A nanobody against bacterial arsenate reductase

We start with a nanobody of 113 residues, modelled against a patch of loops and helices on a bacterial arsenate reductase. All three of its binding loops, CDR1 to CDR3, touch the target, as does a little of the framework. Nothing here is measured: the structures and the effects on binding are all computed predictions.

The target sequence: MVTVYEKRTCTTCRQLSALLAERGVDAERVEYHVEGLREDELRELLRKAGLRPSQALRMREDGAGELAAAGDEEAIVAAMVARPELLQRPIVVNGDRAVLARPVERVLEIL

The starting nanobody: QVQLQESGGGLVQAGGSLRLSCAASGNPLLFYYMGWYRQAPGKEREFVAAIYDDGSTIYADSVKGRFTISRDNAKNTVYLQMNSLKPEDTAVYYCASFQEDYWGQGTQVTVSS

Predicted starting complex, target first:
Amino acid sequence: MVTVYEKRTCTTCRQLSALLAERGVDAERVEYHVEGLREDELRELLRKAGLRPSQALRMREDGAGELAAAGDEEAIVAAMVARPELLQRPIVVNGDRAVLARPVERVLEIL
Amino acid sequence: QVQLQESGGGLVQAGGSLRLSCAASGNPLLFYYMGWYRQAPGKEREFVAAIYDDGSTIYADSVKGRFTISRDNAKNTVYLQMNSLKPEDTAVYYCASFQEDYWGQGTQVTVSS
């Protein structure tokens, strides 16, 4: 069973759900934009995924461009904790491994 | 924003090779996750290959061993080397930024039997 950090209305998240179902993979789903993210949880997620905060920033969100241009990775973490929607989705966790599933086929690396 | 310009498509016989290029311009913060989709007439868009800024790659099973994705970060250009082409590879190939789902206008690849 994997854990999926997602937003249900996100097209990529729905495509990932279809891929996991096709492969018979059970998933626990976390709507992090509603439930929020603790800082320690966010840092662990990024560490498992091998991502700098800037690599996980959802650039379509207001203010994301300015955060990325400033080049302060710690400020991006703080911003994501304050506004979880800034974290790009879906992120899939399987034990000690994680990926940002963009494209969704990246999830196959960690199943 | 980002602009993606594909080139290198064409008509080739089965067993042949083509090399596609994709020149990316615009916000470099959108170039971490680049690659290719393809779409044949009447079919859904299909993932082909992706390359990340650290050089790591993933491929669709249907193209593994035949296609090689690479990038030149200095030129913001992504390449798709397509060998051992089959009629089933016939499609419009789209360069993509997977990070935010930008894609280009596409280049036609036609593989004759």

Residues are numbered sequentially along each chain, without an antibody numbering scheme. In CDR3, the binder's E100 and D101 form salt bridges with the target's R60 and R102 respectively, and the binder's F98 lies against target R102 and P103. The binder's F47, A50 and I58 also gather around that proline, while CDR1 reaches the target's Q55, M59, A68 and L100. Each candidate is made from the best design so far, which we call the parent sequence, and is compared with it.

We begin with F98R, in CDR3, and this binder is predicted to fall far short of the parent sequence. Phenylalanine rests against the target's R102 and P103, whereas with arginine the nanobody cannot be placed reliably. A plausible reason is that we have traded a nonpolar surface for a positive charge right beside a target arginine.

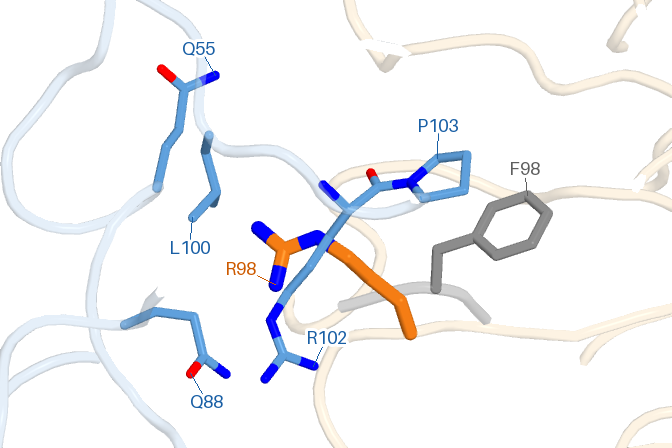
F98R laid onto the parent's pose, with the old side chain gray, the new one orange, and target residues including R102 and P103 blue. Only one of the repeated predictions is pictured each time, with dashes for its possible hydrogen bonds; the description keeps to bonds found in a majority of the models.

With F98L at the same position, affinity will probably stay about where it is. Leucine covers the same target residues, R102 and P103, and its backbone makes a hydrogen bond to that arginine. So an aromatic ring seems dispensable if another nonpolar group fits. With no clear gain, we keep phenylalanine.

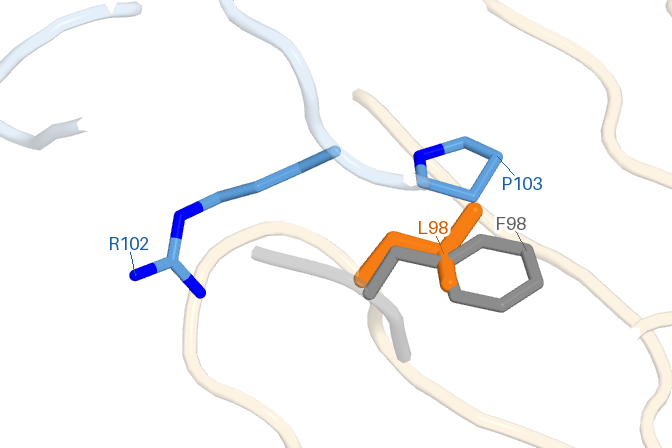
F98L beside the target's R102 and P103.

Relative to the parent sequence, Y33H in CDR1 makes the modelled interaction neither stronger nor weaker. Tyrosine leans on the target's L100, while the smaller histidine gives that up and only grazes target R102 and R106. The tyrosine's contact apparently contributes little, and the parent stays as it is.

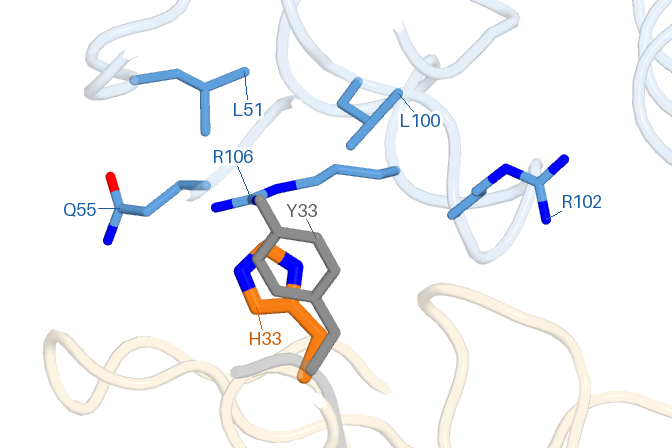
Y33H with the target's L100, R102 and R106.

Now take F98W and E100D together in CDR3, where the computed verdict is detrimental. Tryptophan still meets the target's R102 and P103. Aspartate keeps hydrogen bonds to target M59, R60 and Q88, but it is a carbon shorter than glutamate and loses the salt bridge to R60. The shorter reach, the larger ring or both could be responsible.

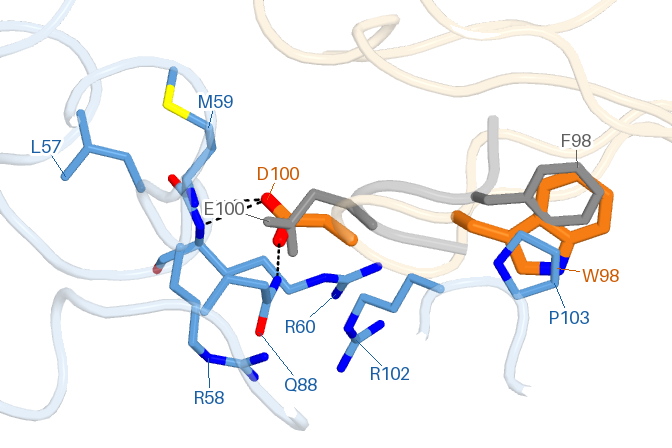
F98W and E100D among the target's M59, R60, Q88, R102 and P103.

The binder with L30F in CDR1 and I58K in CDR2 is expected to underperform the parent sequence badly. In the parent, the leucine touches target M59, and the isoleucine spans target P103, E105, R106 and E109. You might think lysine would suit those glutamates, but no dependable binding pose emerges, and we cannot separate the effects of the two mutations.

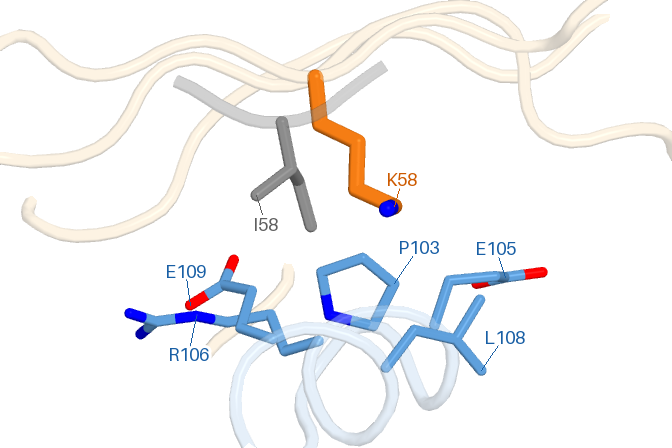
I58K near the target's P103, E105, R106 and E109.

If we make E100A in CDR3, predicted affinity drops steeply. Consider what this glutamate does: it pairs with the charge of target R60, makes hydrogen bonds to target Q88 and the backbone of M59, and fits closely against M59 and R60. An alanine side chain can supply none of that polar chemistry, which is probably why the model finds no convincing way to seat this candidate.

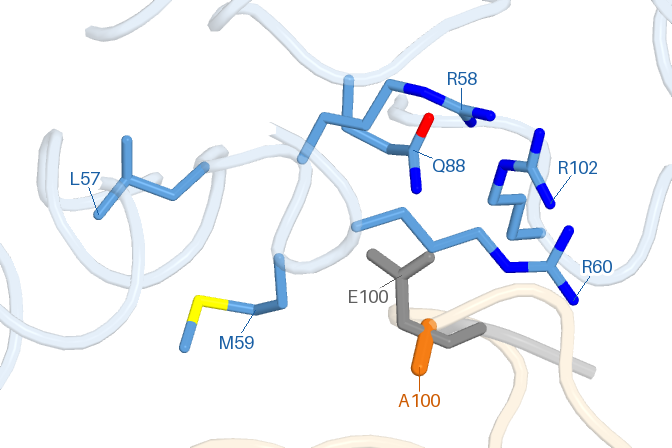
E100A with the target's M59, R60 and Q88.

Compared with the parent sequence, Y32L in CDR1 plus D101L in CDR3 makes the computed interaction much weaker. The tyrosine lies against target Q55, and the aspartate has a hydrogen bond to target T12 and a salt bridge to target R102. With leucine at both positions, the pose becomes uncertain. Removing polar groups may be the trouble, though we cannot say at which position.

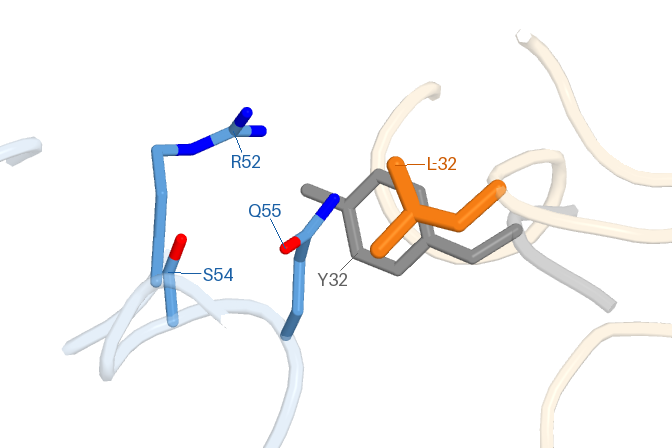
Y32L beside the target's R52, S54 and Q55.

For the CDR3 pair F98I and Q99L, the prediction comes back unfavorable. Isoleucine stays on target R102 and P103, and the new leucine keeps the backbone hydrogen bonds to target Q88 and R102 while touching target L100 and R102. Elsewhere, however, the binder's Y33 loses target L100 and the binder's I58 loses target E109. The cost may lie in small adjustments across the interface.

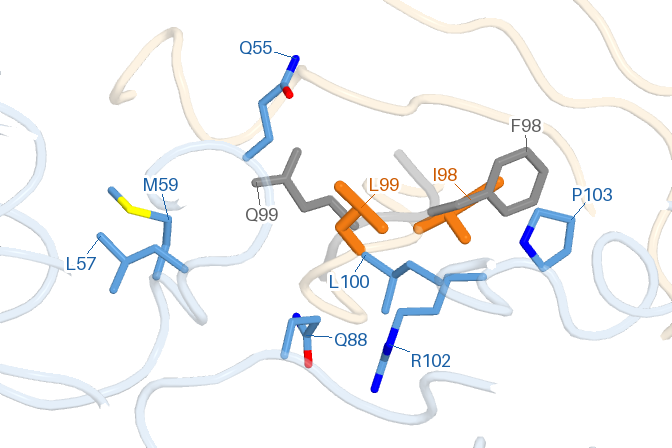
F98I and Q99L with the target's Q88, L100, R102 and P103.

The candidate carrying A50Y in CDR2 is predicted to bind far less well than the parent sequence. Alanine sits directly against the target's P103, and with tyrosine there is no trustworthy pose to inspect. The natural inference is that a space suited to a methyl group cannot take a whole ring.

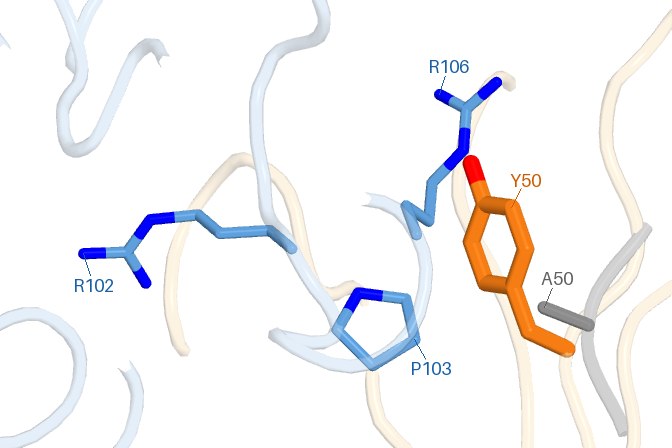
A50Y next to the target's R102, P103 and R106.

With Y33S in CDR1 and Y102E in CDR3, affinity is expected to increase. Serine gives up the contact with target L100 and only brushes target R102, while the binder's position 102 hardly reaches target R60 before or after. These contacts do not explain the gain. Less bulk at 33 or a negative charge near that R60 might help, but neither is tested alone. Both mutations go into the new parent sequence.

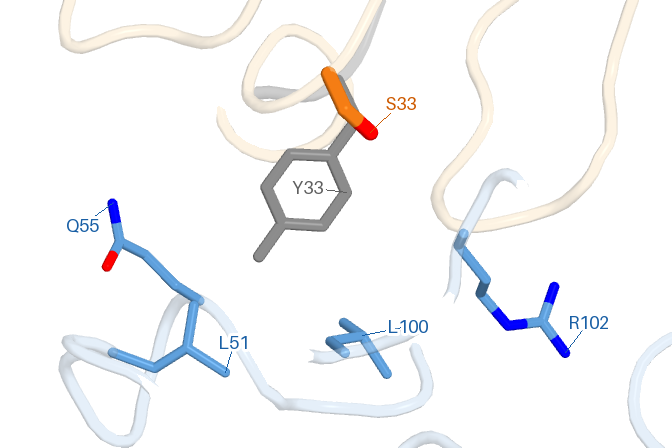
Y33S with the target's L51, Q55, L100 and R102.

Against this new parent, Q99L alone leaves the modelled interaction about as strong as before. The hydrogen bonds from this CDR3 position to target Q88 and R102 use the binder's backbone, so leucine keeps them. That hints that F98I, or the combination, caused the earlier pair's loss, although the parent has changed since. We retain glutamine.

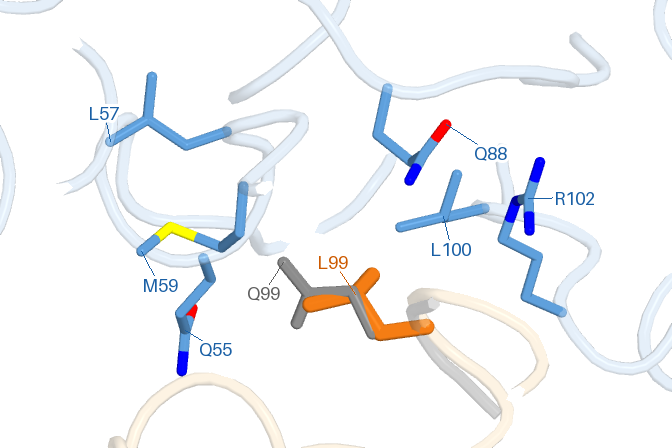
Q99L among the target's Q55, Q88, L100 and R102.

We return to F98R, now on the updated parent, and the computed verdict is strongly detrimental. Once more, replacing the ring that covers target R102 and P103 leaves no reliable pose. The two adopted mutations evidently do nothing to make arginine acceptable here.

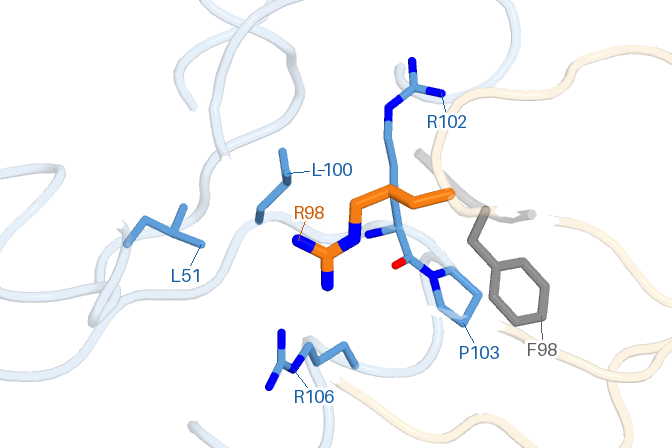
F98R laid onto the parent's pose, near the target's R102, P103 and R106.

The binder with L29W in CDR1 and E100W in CDR3 is predicted to trail the parent sequence by a long way. Position 29 touches target A68 either way. At 100, tryptophan keeps only a contact with target M59, losing the salt bridge and the hydrogen bonds. The binder's Q99 also loses its backbone bond to target R102, though the binder's D101 gains one to target R60. Given the alanine result, losing the glutamate is the likelier cause.

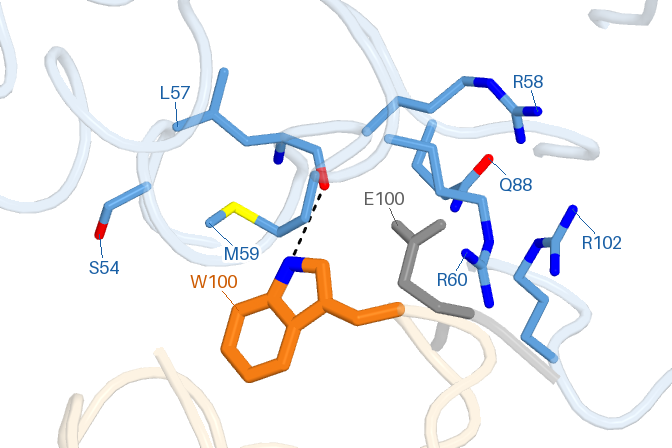
E100W with the target's M59, R60 and Q88.

If we introduce Y52W in CDR2, predicted affinity rises. Tyrosine lies against the target's R106, and tryptophan holds that contact while extending to target P103. Broad aromatic faces pair well with both arginine and proline, so the extra coverage is a reasonable explanation. This mutation acts alone, so it earns the credit, and it joins the parent sequence.

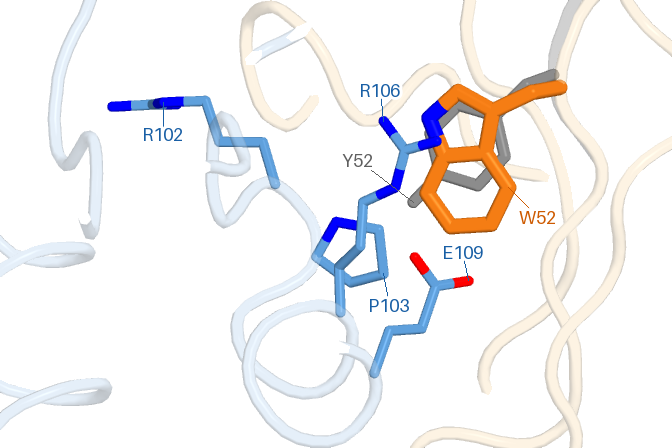
Y52W beside the target's P103 and R106.

Relative to that parent, F98W in CDR3 makes the predicted interaction far weaker. Both rings contact target R102 and P103, and the binder's D101 even recovers a salt bridge to target R102 that the parent now lacks. The contacts therefore do not account for the loss. Tryptophan may simply be too bulky for a place that accepts phenylalanine or leucine.

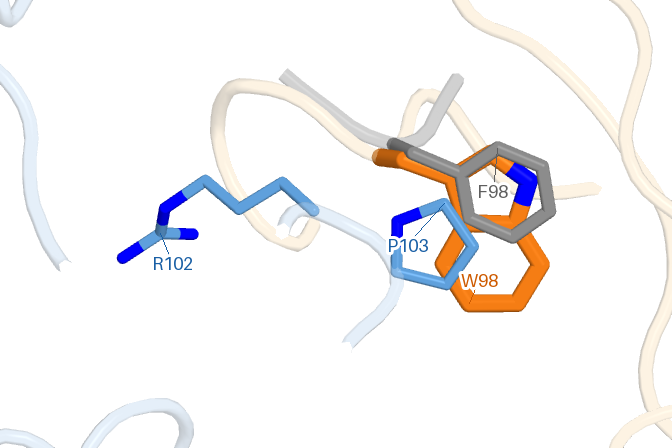
F98W against the target's R102 and P103.

On S33W in CDR1 combined with E100Y in CDR3, the computed verdict is severely detrimental. In the current parent, the serine makes a hydrogen bond to the backbone of target R102; tryptophan instead meets target L51, Q55 and L100. Tyrosine reduces the glutamate's network to a contact with target M59. The pose shifts, and although the binder's D101 gains a salt bridge to target R102, its Y32 leaves target L51 and its Q99 loses hydrogen bonds to target Q55 and R102. Either mutation could contribute.

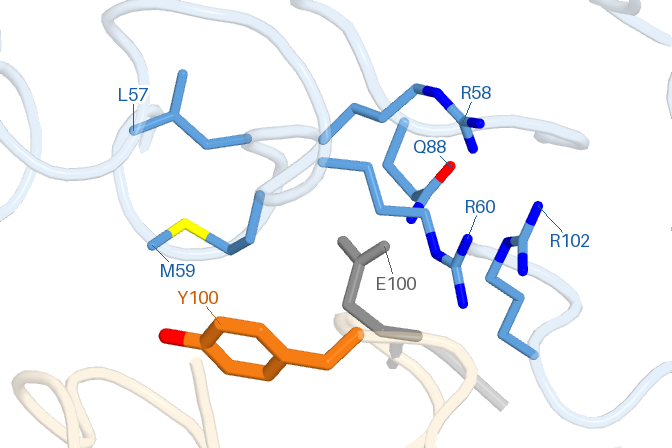
E100Y with the target's M59, R60 and Q88.

The binder with Y32L in CDR1 and I58H in CDR2 is expected to do far worse than the parent sequence. The tyrosine now touches target L51 and Q55 and makes a hydrogen bond to target R106; leucine keeps only Q55, which the binder's L29 also picks up. At 58, histidine keeps target E105 but exchanges target E109 for L108. Y32L has now appeared in two poor candidates, but never alone, so it remains only a suspect.

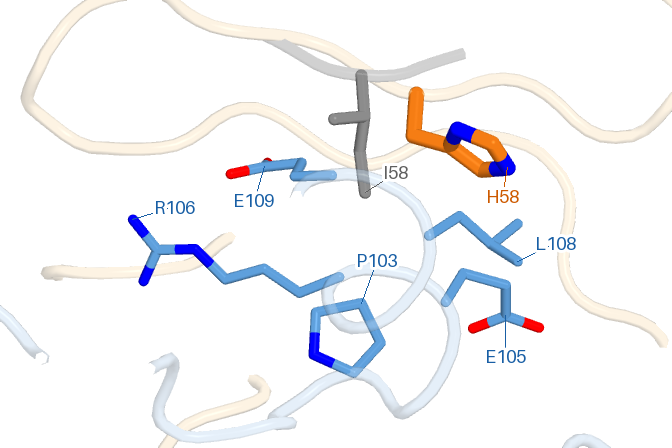
I58H near the target's E105, L108 and E109.

With L29N in CDR1 and E100G in CDR3, modelled affinity falls sharply. Asparagine trades the leucine's contact with target A68 for a hydrogen bond to target S54, and glycine scarcely reaches target R60. The binder's Q99 loses its backbone bond to target R102, while the binder's D101 takes up a salt bridge and a backbone bond to target R60. Pairing that arginine with a neighboring acid does not rescue the candidate, which suggests that the glutamate supplies more than charge.

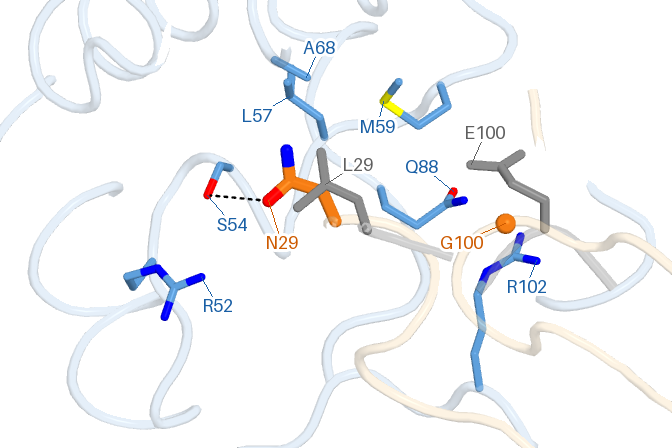
L29N and E100G with the target's S54, M59, A68 and Q88.

Relative to the parent sequence, I58Y in CDR2 makes the computed interaction much weaker. Tyrosine keeps the isoleucine's contacts with target E105 and E109 and adds target L108, so the contacts alone offer no explanation. Perhaps a long, rigid ring fits this helix less comfortably than a compact branched side chain does.

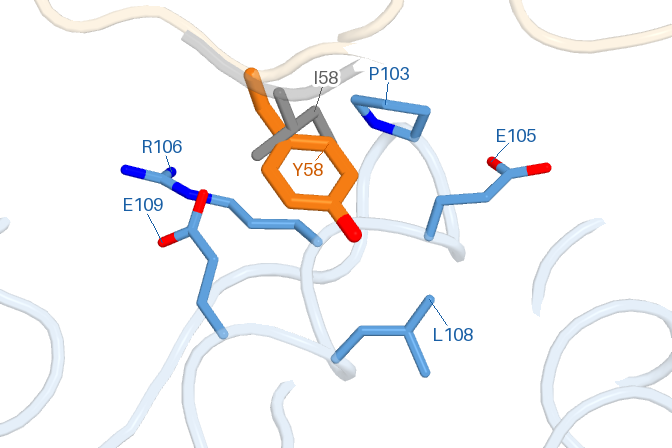
I58Y against the target's E105, L108 and E109.

The best design overall carries Y33S, Y52W and Y102E, and it is predicted to bind far better than the starting nanobody. In its confidently modelled interface, the binder's S33 bonds to the backbone of target R102, its W52 covers target P103 and R106, and its E102 joins E100 in forming salt bridges with target R60.

Its sequence: QVQLQESGGGLVQAGGSLRLSCAASGNPLLFYSMGWYRQAPGKEREFVAAIWDDGSTIYADSVKGRFTISRDNAKNTVYLQMNSLKPEDTAVYYCASFQEDEWGQGTQVTVSS

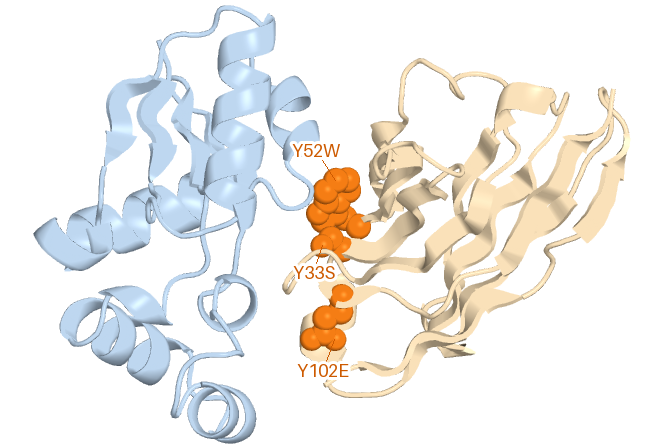
The whole final complex, with the target pale blue, the binder pale orange, and the side chains changed by Y33S, Y52W and Y102E as orange spheres.

So what does this target want from a binder? The predictions favor a glutamate at binder position 100, long enough to pair with the target's R60 while bonding to its M59 backbone and Q88. Every candidate that replaces it fares worse, although only alanine is tried alone. Next door, binder position 99 seems to work mainly through its backbone and tolerates leucine.

Around the target's P103 and the adjoining helix, the predictions favor nonpolar binder side chains of particular sizes: phenylalanine or leucine at 98, alanine at 50, tryptophan at 52 and isoleucine at 58. They also favor serine at 33 and glutamate at 102, taken as a pair, and more tentatively the original tyrosine at 32. They argue against arginine or tryptophan at 98 and against tyrosine at 50 or 58. Among the enlargements tried, only the one at 52 improves predicted binding, apparently because the larger ring reaches the target's proline while keeping its place on the nearby arginine.